Nanobody variants against an exodeoxyribonuclease

A loop valine, its greasy side chain set among charged neighbours, was the most distinctive residue of this site on the target, an exodeoxyribonuclease. All structures and binding outcomes described here were computed, not measured.

Target sequence: MRVISLNVNGIRSAERKGFFPWMQQQNADVICLQETKAQINQLSEDPFFPKNYHCFYHDAEKKGYSGVAVFCKTKPDNVISGIGRVDFDAEGRFIEAQFGNLSVISLYLPSGSSGEERQNFKFSFLDYFAPLLQERGQDGRNYIICGDWNIAHKAIDLKNWRGNQKNSGFLPEERAWMDTLFAEDQWIDAFRVVNQEADQYTWWSNRGQAWAKNVGWRIDYQVVSTALKDKIIGTSIYKDERFSDHAPLIVDYDL

Starting nanobody (VHH) sequence: DVQLVESGGGLVQAGGSLRLSCAASGFDFSIQPMYWGRQAPGKGREWVSGIAATGLLTWYASSVKGRFTISRDNAKNTLYLQMNNLKPEDTALYYCARSSVGTRLGRAYWGQGTQVTVSS

Structure prediction before any mutation:
Amino acid sequence: MRVISLNVNGIRSAERKGFFPWMQQQNADVICLQETKAQINQLSEDPFFPKNYHCFYHDAEKKGYSGVAVFCKTKPDNVISGIGRVDFDAEGRFIEAQFGNLSVISLYLPSGSSGEERQNFKFSFLDYFAPLLQERGQDGRNYIICGDWNIAHKAIDLKNWRGNQKNSGFLPEERAWMDTLFAEDQWIDAFRVVNQEADQYTWWSNRGQAWAKNVGWRIDYQVVSTALKDKIIGTSIYKDERFSDHAPLIVDYDL
Amino acid sequence: DVQLVESGGGLVQAGGSLRLSCAASGFDFSIQPMYWGRQAPGKGREWVSGIAATGLLTWYASSVKGRFTISRDNAKNTLYLQMNNLKPEDTALYYCARSSVGTRLGRAYWGQGTQVTVSS
């Protein structure tokens, strides 16, 4: 089972950059997208609703902002849009597709980089989301939670870790939240099961030559249930083409 | 088909209480977060409260926090709103929903609503 996660930084922009032809060549079972920056009524059927996929969007109330999607080769049994909190759900940050005992989620965790108010919103989201994940970890189901988590877990997960310890995405409180999430393998960072190498990133600033010099951050994850740890066949970060300031995270599961 | 049927509205004096119910069918209620919204005459819709699928996490608009209590009974596929210390500004059509925003397949499904009228 192949699952792809990508923050598209505008789905129409990613389309113009060749995302959809590339996506079709991957023959993925599920594609999770974040930061679509479009309401569903702004999107034409072709190419934003590929005929060979069941396509579900959770857009934001604010036009041109946020939004998530999940594209499924197999029709899901259920789709869940949101987490029960209107202020979070109004930003279109969560969509879940269910396939029997498996759920695949597209998550766009709030960024705090634009100021203190947005950082406080991010902390409120983390505080609300943690108990939901604890419930999901104990409900007898399996989860693949894809997306832009807007946190680099450890120093190995960003190039300039020393200089970013007071910046959103690498704050001590954010890193501790991720430590708690992964504690005792209750949730699994799928990429790090397979790849322990330095210099593996999923996002690069547009400033300077960050892409060319590989000055990046690993803020996109597929976070999976404990039972899936031994089902991870392989991982890759696709860097041959640029559809976004993020790169696609591809994970293959023995499912 | 998704169906949401609200009940329990009516006319009540300021300071009174009402309990609203929303009977859900046509989907797996136990896995869905659920929401109460309202629409006062001549105003847009506003959200009142939300609740996670298990019922353990709740949210309230600041205008109703401390007065209203959302709950759910997953065995009965029913959502509730207990409204205490009602005020004239709570006068509205109250409706339940299974989504706070639209999706291609899951635009917010609203019930017909139940009228709550609070007299001074």

Numbering ran sequentially along each chain, not by an antibody scheme. In the starting model that valine, target V86, lay against binder Y35, W47 and W59. Each trial was compared with the parent, the best design up to that point.

1. The T54R/S100V variant was predicted to gain affinity. In CDR2, T54 had hydrogen-bonded to target E135, whereas R54 only brushed the acidic pair E135 and D139. In CDR3, S100 had made marginal contact, whereas V100 settled against target V86, D89 and A90. Binder V101 and T103 lost their contacts with target H58 and Y57. Added nonpolar packing and a favorable charge may both have helped, but neither change was tested alone. The variant became the parent.

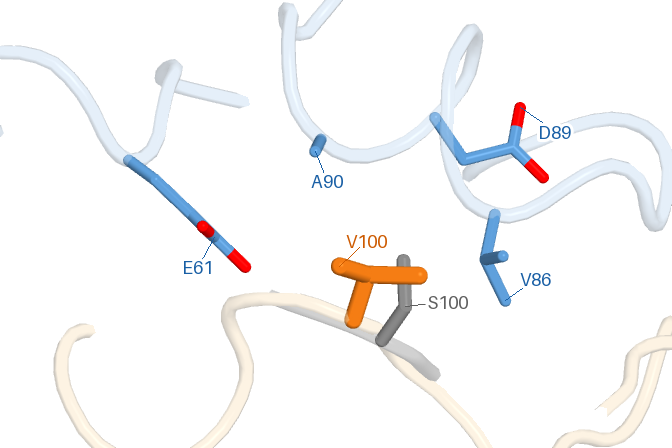
S100V beside target E61, V86, D89 and A90, with the old side chain gray, the new one orange and target residues blue. The close-ups each come from a single predicted structure, whose polar contacts are dashed; the description keeps to bonds found in a majority of the models.

2. Once Q32V/P33K was in the sequence, predicted affinity was far lower. In CDR1, Q32 had grazed target V79 and I80, while P33 had rested on I80, I83 and G84. The variant could not be placed reliably on the target. A long, charged lysine probably suited that nonpolar patch poorly, though the change at 32 could also have been responsible. The parent was kept.

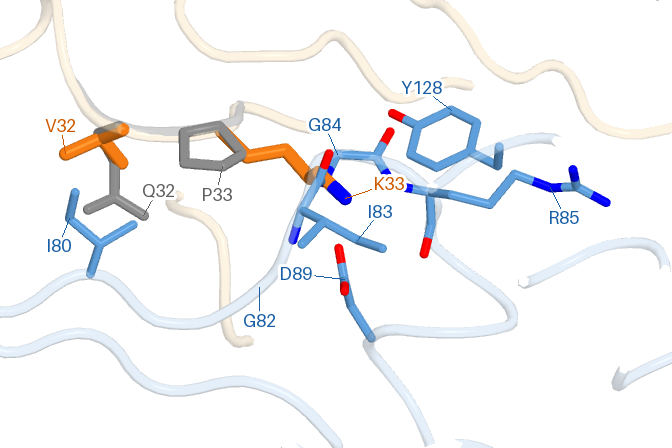
Q32V/P33K laid onto the parent's pose, with target I80, I83, G84 and their neighbours.

3. The Y35R variant's affinity was estimated to be far below the parent's. Y35, in CDR1, had lain against target G84 and V86 and hydrogen-bonded to both D89 and the G84 backbone. With arginine, no dependable binding mode emerged. Although arginine can pair with aspartate, it apparently could not replace a rigid ring that supplied packing and a well-placed hydroxyl together. Y35 stayed.

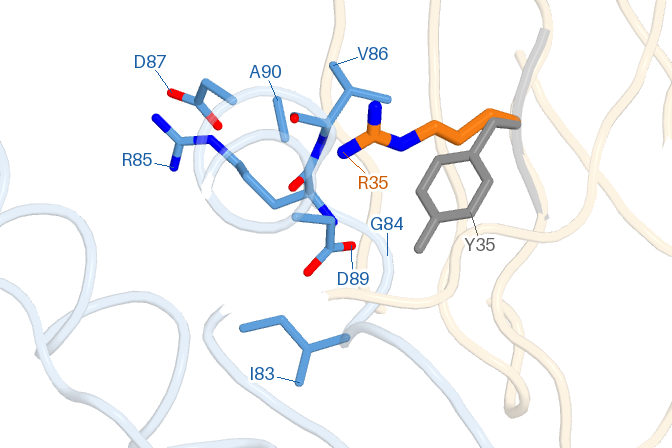
Y35R laid onto the parent's pose, near target G84, V86 and D89.

4. For I31F, predicted binding improved relative to the parent. This CDR1 side chain exchanged contacts with target N78 and I80 for contacts with Q98 and R141. Binder Q32 also closed onto target I80, and binder P33 onto target G82. The ring may have suited the flat amide and guanidinium groups of its new partners, and the closer fit of the loop may have contributed. F31 was carried forward.

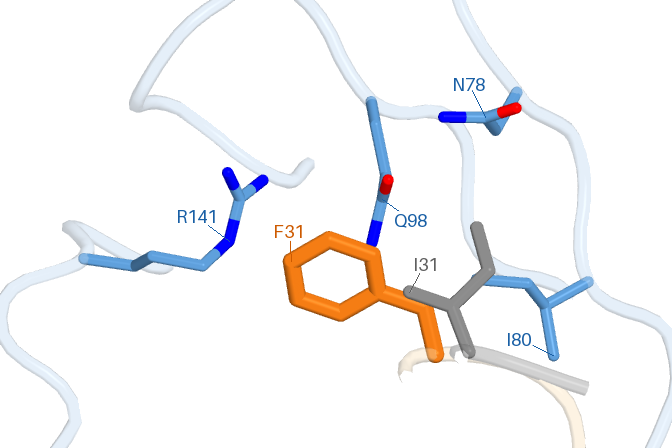
I31F with target N78, I80, Q98 and R141.

5. The Q32L variant was predicted to lose much of its affinity. Binder Q32 had leaned on target I80, yet the more hydrophobic leucine gave no trustworthy pose. In the starting model, this glutamine had hydrogen-bonded to the backbone of target V79, hinting that its polar amide mattered along this strand. The parent's own contacts did not explain so large a loss. Q32 was retained.

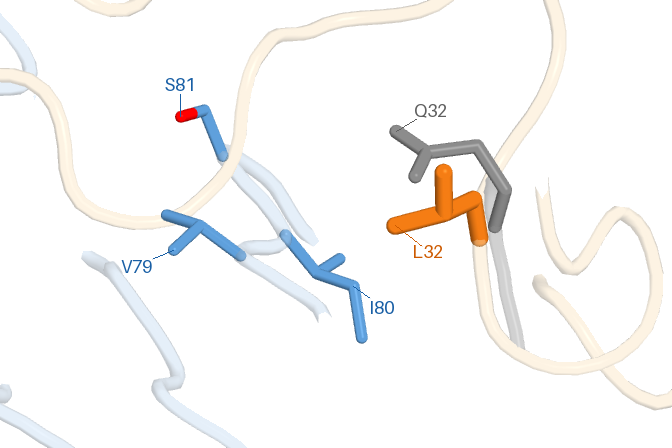
Q32L laid onto the parent's pose, beside target V79, I80 and S81.

6. With L57E in the sequence, modelled affinity was essentially unchanged. L57, in CDR2, had sat against Y128, P131 and L132 on a target helix. Glutamate reached the same residues, perhaps through its methylene groups, while binder Q32 slipped off target I80. The change offered no clear advantage and was not adopted.

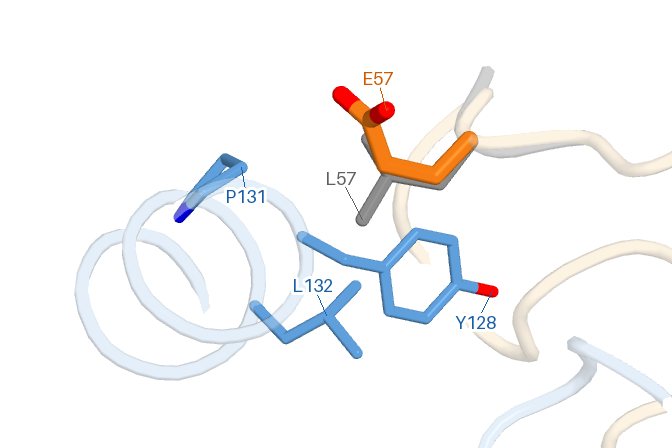
L57E with target Y128, P131 and L132.

7. The F31H variant's affinity was estimated to be close to the parent's. Where phenylalanine had pressed against target Q98 and R141, the smaller, more polar histidine only skimmed them and I80. Binder Q32 again lost its packing on target I80. Close contact at position 31 therefore seemed dispensable, at least with a ring present. The parent kept F31.

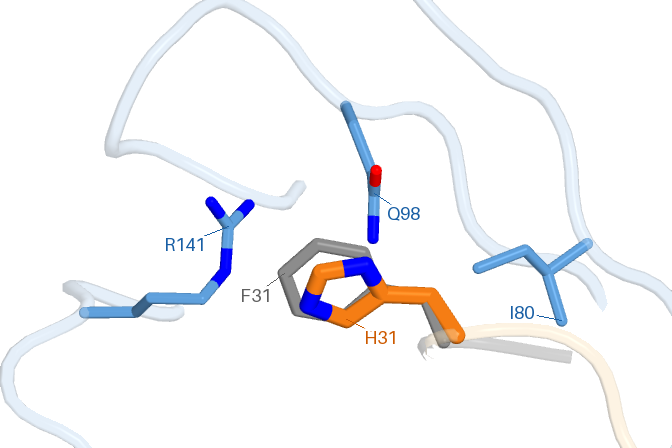
F31H with target I80, Q98 and R141.

8. For L57T, computed binding deteriorated relative to the parent. Threonine hydrogen-bonded to target Y128 and still touched P131, but no longer reached L132. The new bond apparently did not repay the lost nonpolar contact. Binder Q32 also left target I80, although that had happened without evident cost in the previous two trials. L57 stayed.

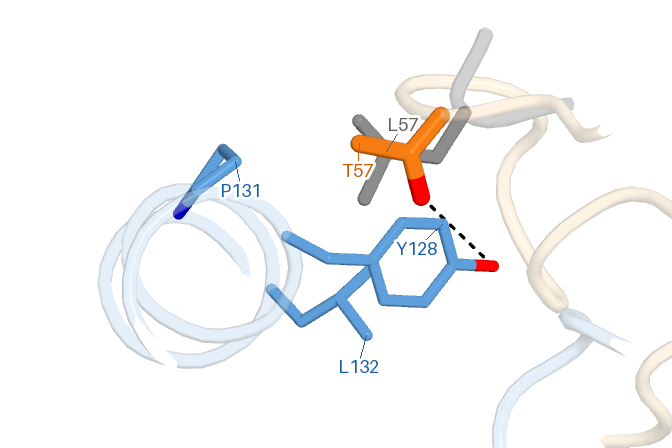
L57T with target Y128, P131 and L132.

9. The W59A/L105G variant suffered a large loss of predicted affinity. In CDR2, W59 had covered target R85 and V86, whereas alanine reached only R85. In CDR3, L105 had met target F56, whereas glycine held no stable contact. Binder P33 also lost target G82. Both changes removed hydrophobic surface, a likely cause, but their shares could not be separated. Neither was kept.

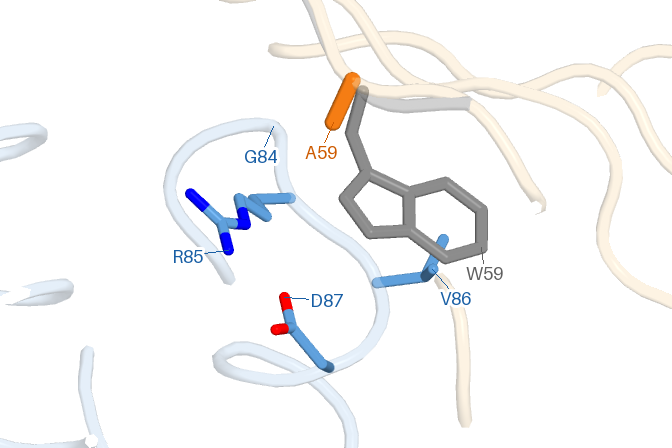
W59A with target G84, R85, V86 and D87.

10. Once S99Y was introduced, expected affinity was much lower. The small CDR3 serine had scarcely reached target S81, while tyrosine lay against D89. Binder L56 and V101 gained contacts with target E135 and V79, and binder R107 formed a salt bridge with target D59. However, binder Y35 lost its hydrogen bond to the target G84 backbone, V100 left target V86, and F31 left target R141. The bulky ring seemed to have traded central contacts for less useful ones. The parent stood.

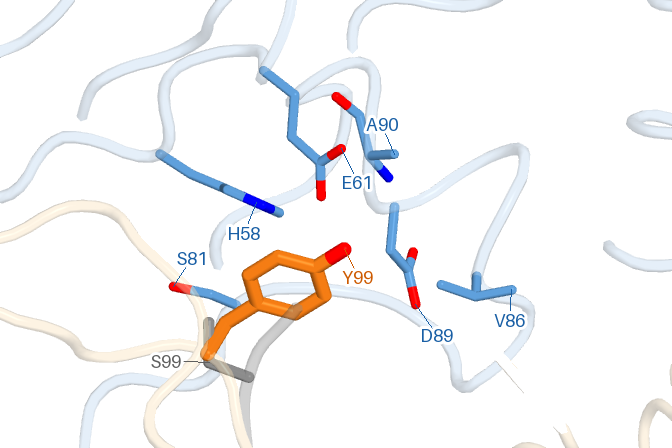
S99Y among target H58, E61, S81, V86, D89 and A90.

11. The D28T variant's affinity was estimated to be higher than the parent's. Both side chains at this CDR1 position merely grazed target N78, and the variant gave up the contacts of binder F31 with target R141 and binder P33 with target G82. The contacts did not explain the gain, though removing a charge or altering the loop's preferred shape may have mattered. This variant became the parent.

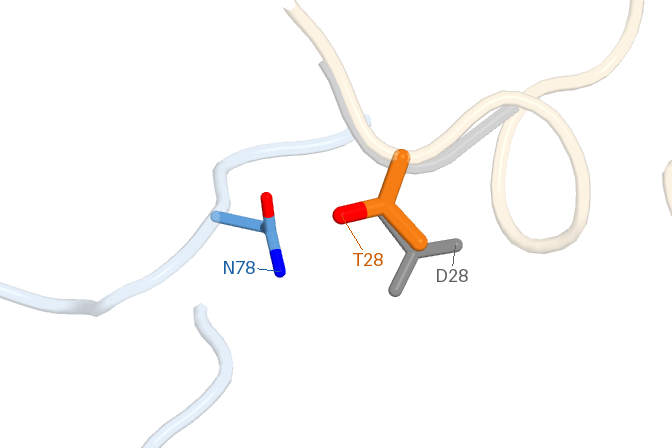
D28T beside target N78.

12. For L57E, now in the parent carrying T28, predicted binding deteriorated sharply. Glutamate still met target Y128, P131 and L132, but the binder shifted on the target. Since the same change had been neutral in trial 6, tolerance for a charge on this nonpolar patch seemed to depend on the rest of the binder. The local contacts alone did not account for the difference. L57 was retained.

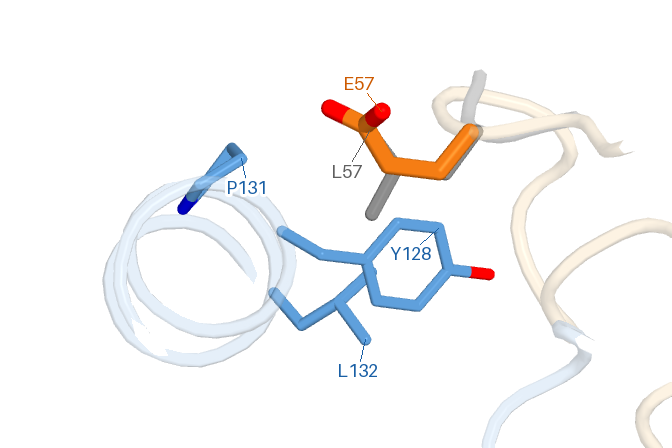
L57E in the binder carrying T28, with target Y128, P131 and L132.

13. The L57T variant of this parent was predicted to lose affinity. Threonine again hydrogen-bonded to target Y128, but now packed against neither P131 nor L132, while binder L56 picked up target P131. As in trial 8, the short, polar side chain appeared to cover too little of the helix. The change was dropped.

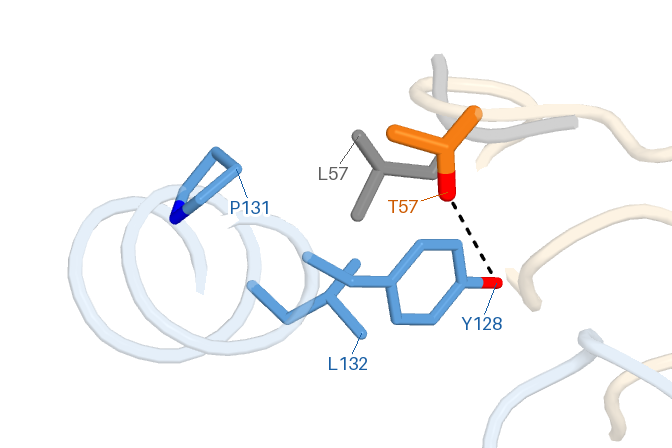
L57T in the binder carrying T28, with target Y128, P131 and L132.

14. With Q32Y in place, computed affinity was far lower. Binder Q32 had only lightly touched target V79 and I80, yet tyrosine left the complex without a credible pose, as had both earlier variants that replaced this glutamine. Q32 may have supported the shape of CDR1 in a way its target contacts did not reveal. The parent was kept.

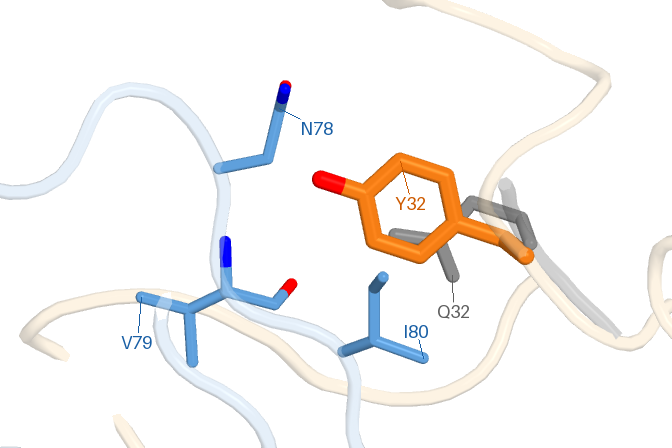
Q32Y laid onto the parent's pose, beside target N78, V79 and I80.

The best design overall came from trial 11 and carried D28T/I31F/T54R/S100V. Its predicted binding was far better than that of the starting nanobody, and its interface was modelled with confidence.

Final sequence: DVQLVESGGGLVQAGGSLRLSCAASGFTFSFQPMYWGRQAPGKGREWVSGIAARGLLTWYASSVKGRFTISRDNAKNTLYLQMNNLKPEDTALYYCARSVVGTRLGRAYWGQGTQVTVSS

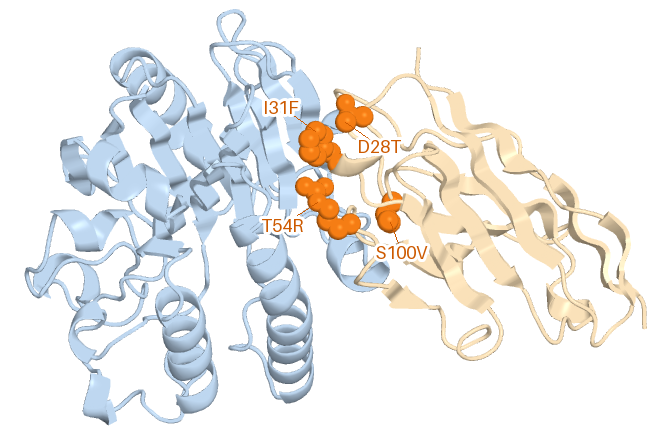
The whole final complex, with the target pale blue, the binder pale orange and the side chains of D28T/I31F/T54R/S100V as orange spheres.

The predictions favored a binder that enclosed target V86 with aromatic and nonpolar side chains, here Y35, W47, W59 and V100. Hydrogen bonds secured the same target loop, from binder Y35 to target D89 and the G84 backbone, and between the backbones of binder I51 and target G84. Around this core, the favored design placed a compact P33 on target I80 and I83, an aromatic F31 on target Q98, and a hydrophobic L57 across target Y128, P131 and L132. Binder R54 lay along target E135 and formed a salt bridge with target D139. Threonine was preferred to aspartate at binder position 28, and glutamine was best kept at 32 despite its sparse contacts.

The predictions disfavored arginine at binder position 35, a bulky ring at 99, threonine at 57, and the paired changes Q32V/P33K and W59A/L105G. Glutamate at 57 was neutral at best. New polar contacts did not appear worth having when they came at the cost of nonpolar coverage or of the hold on the target loop from G84 to V86.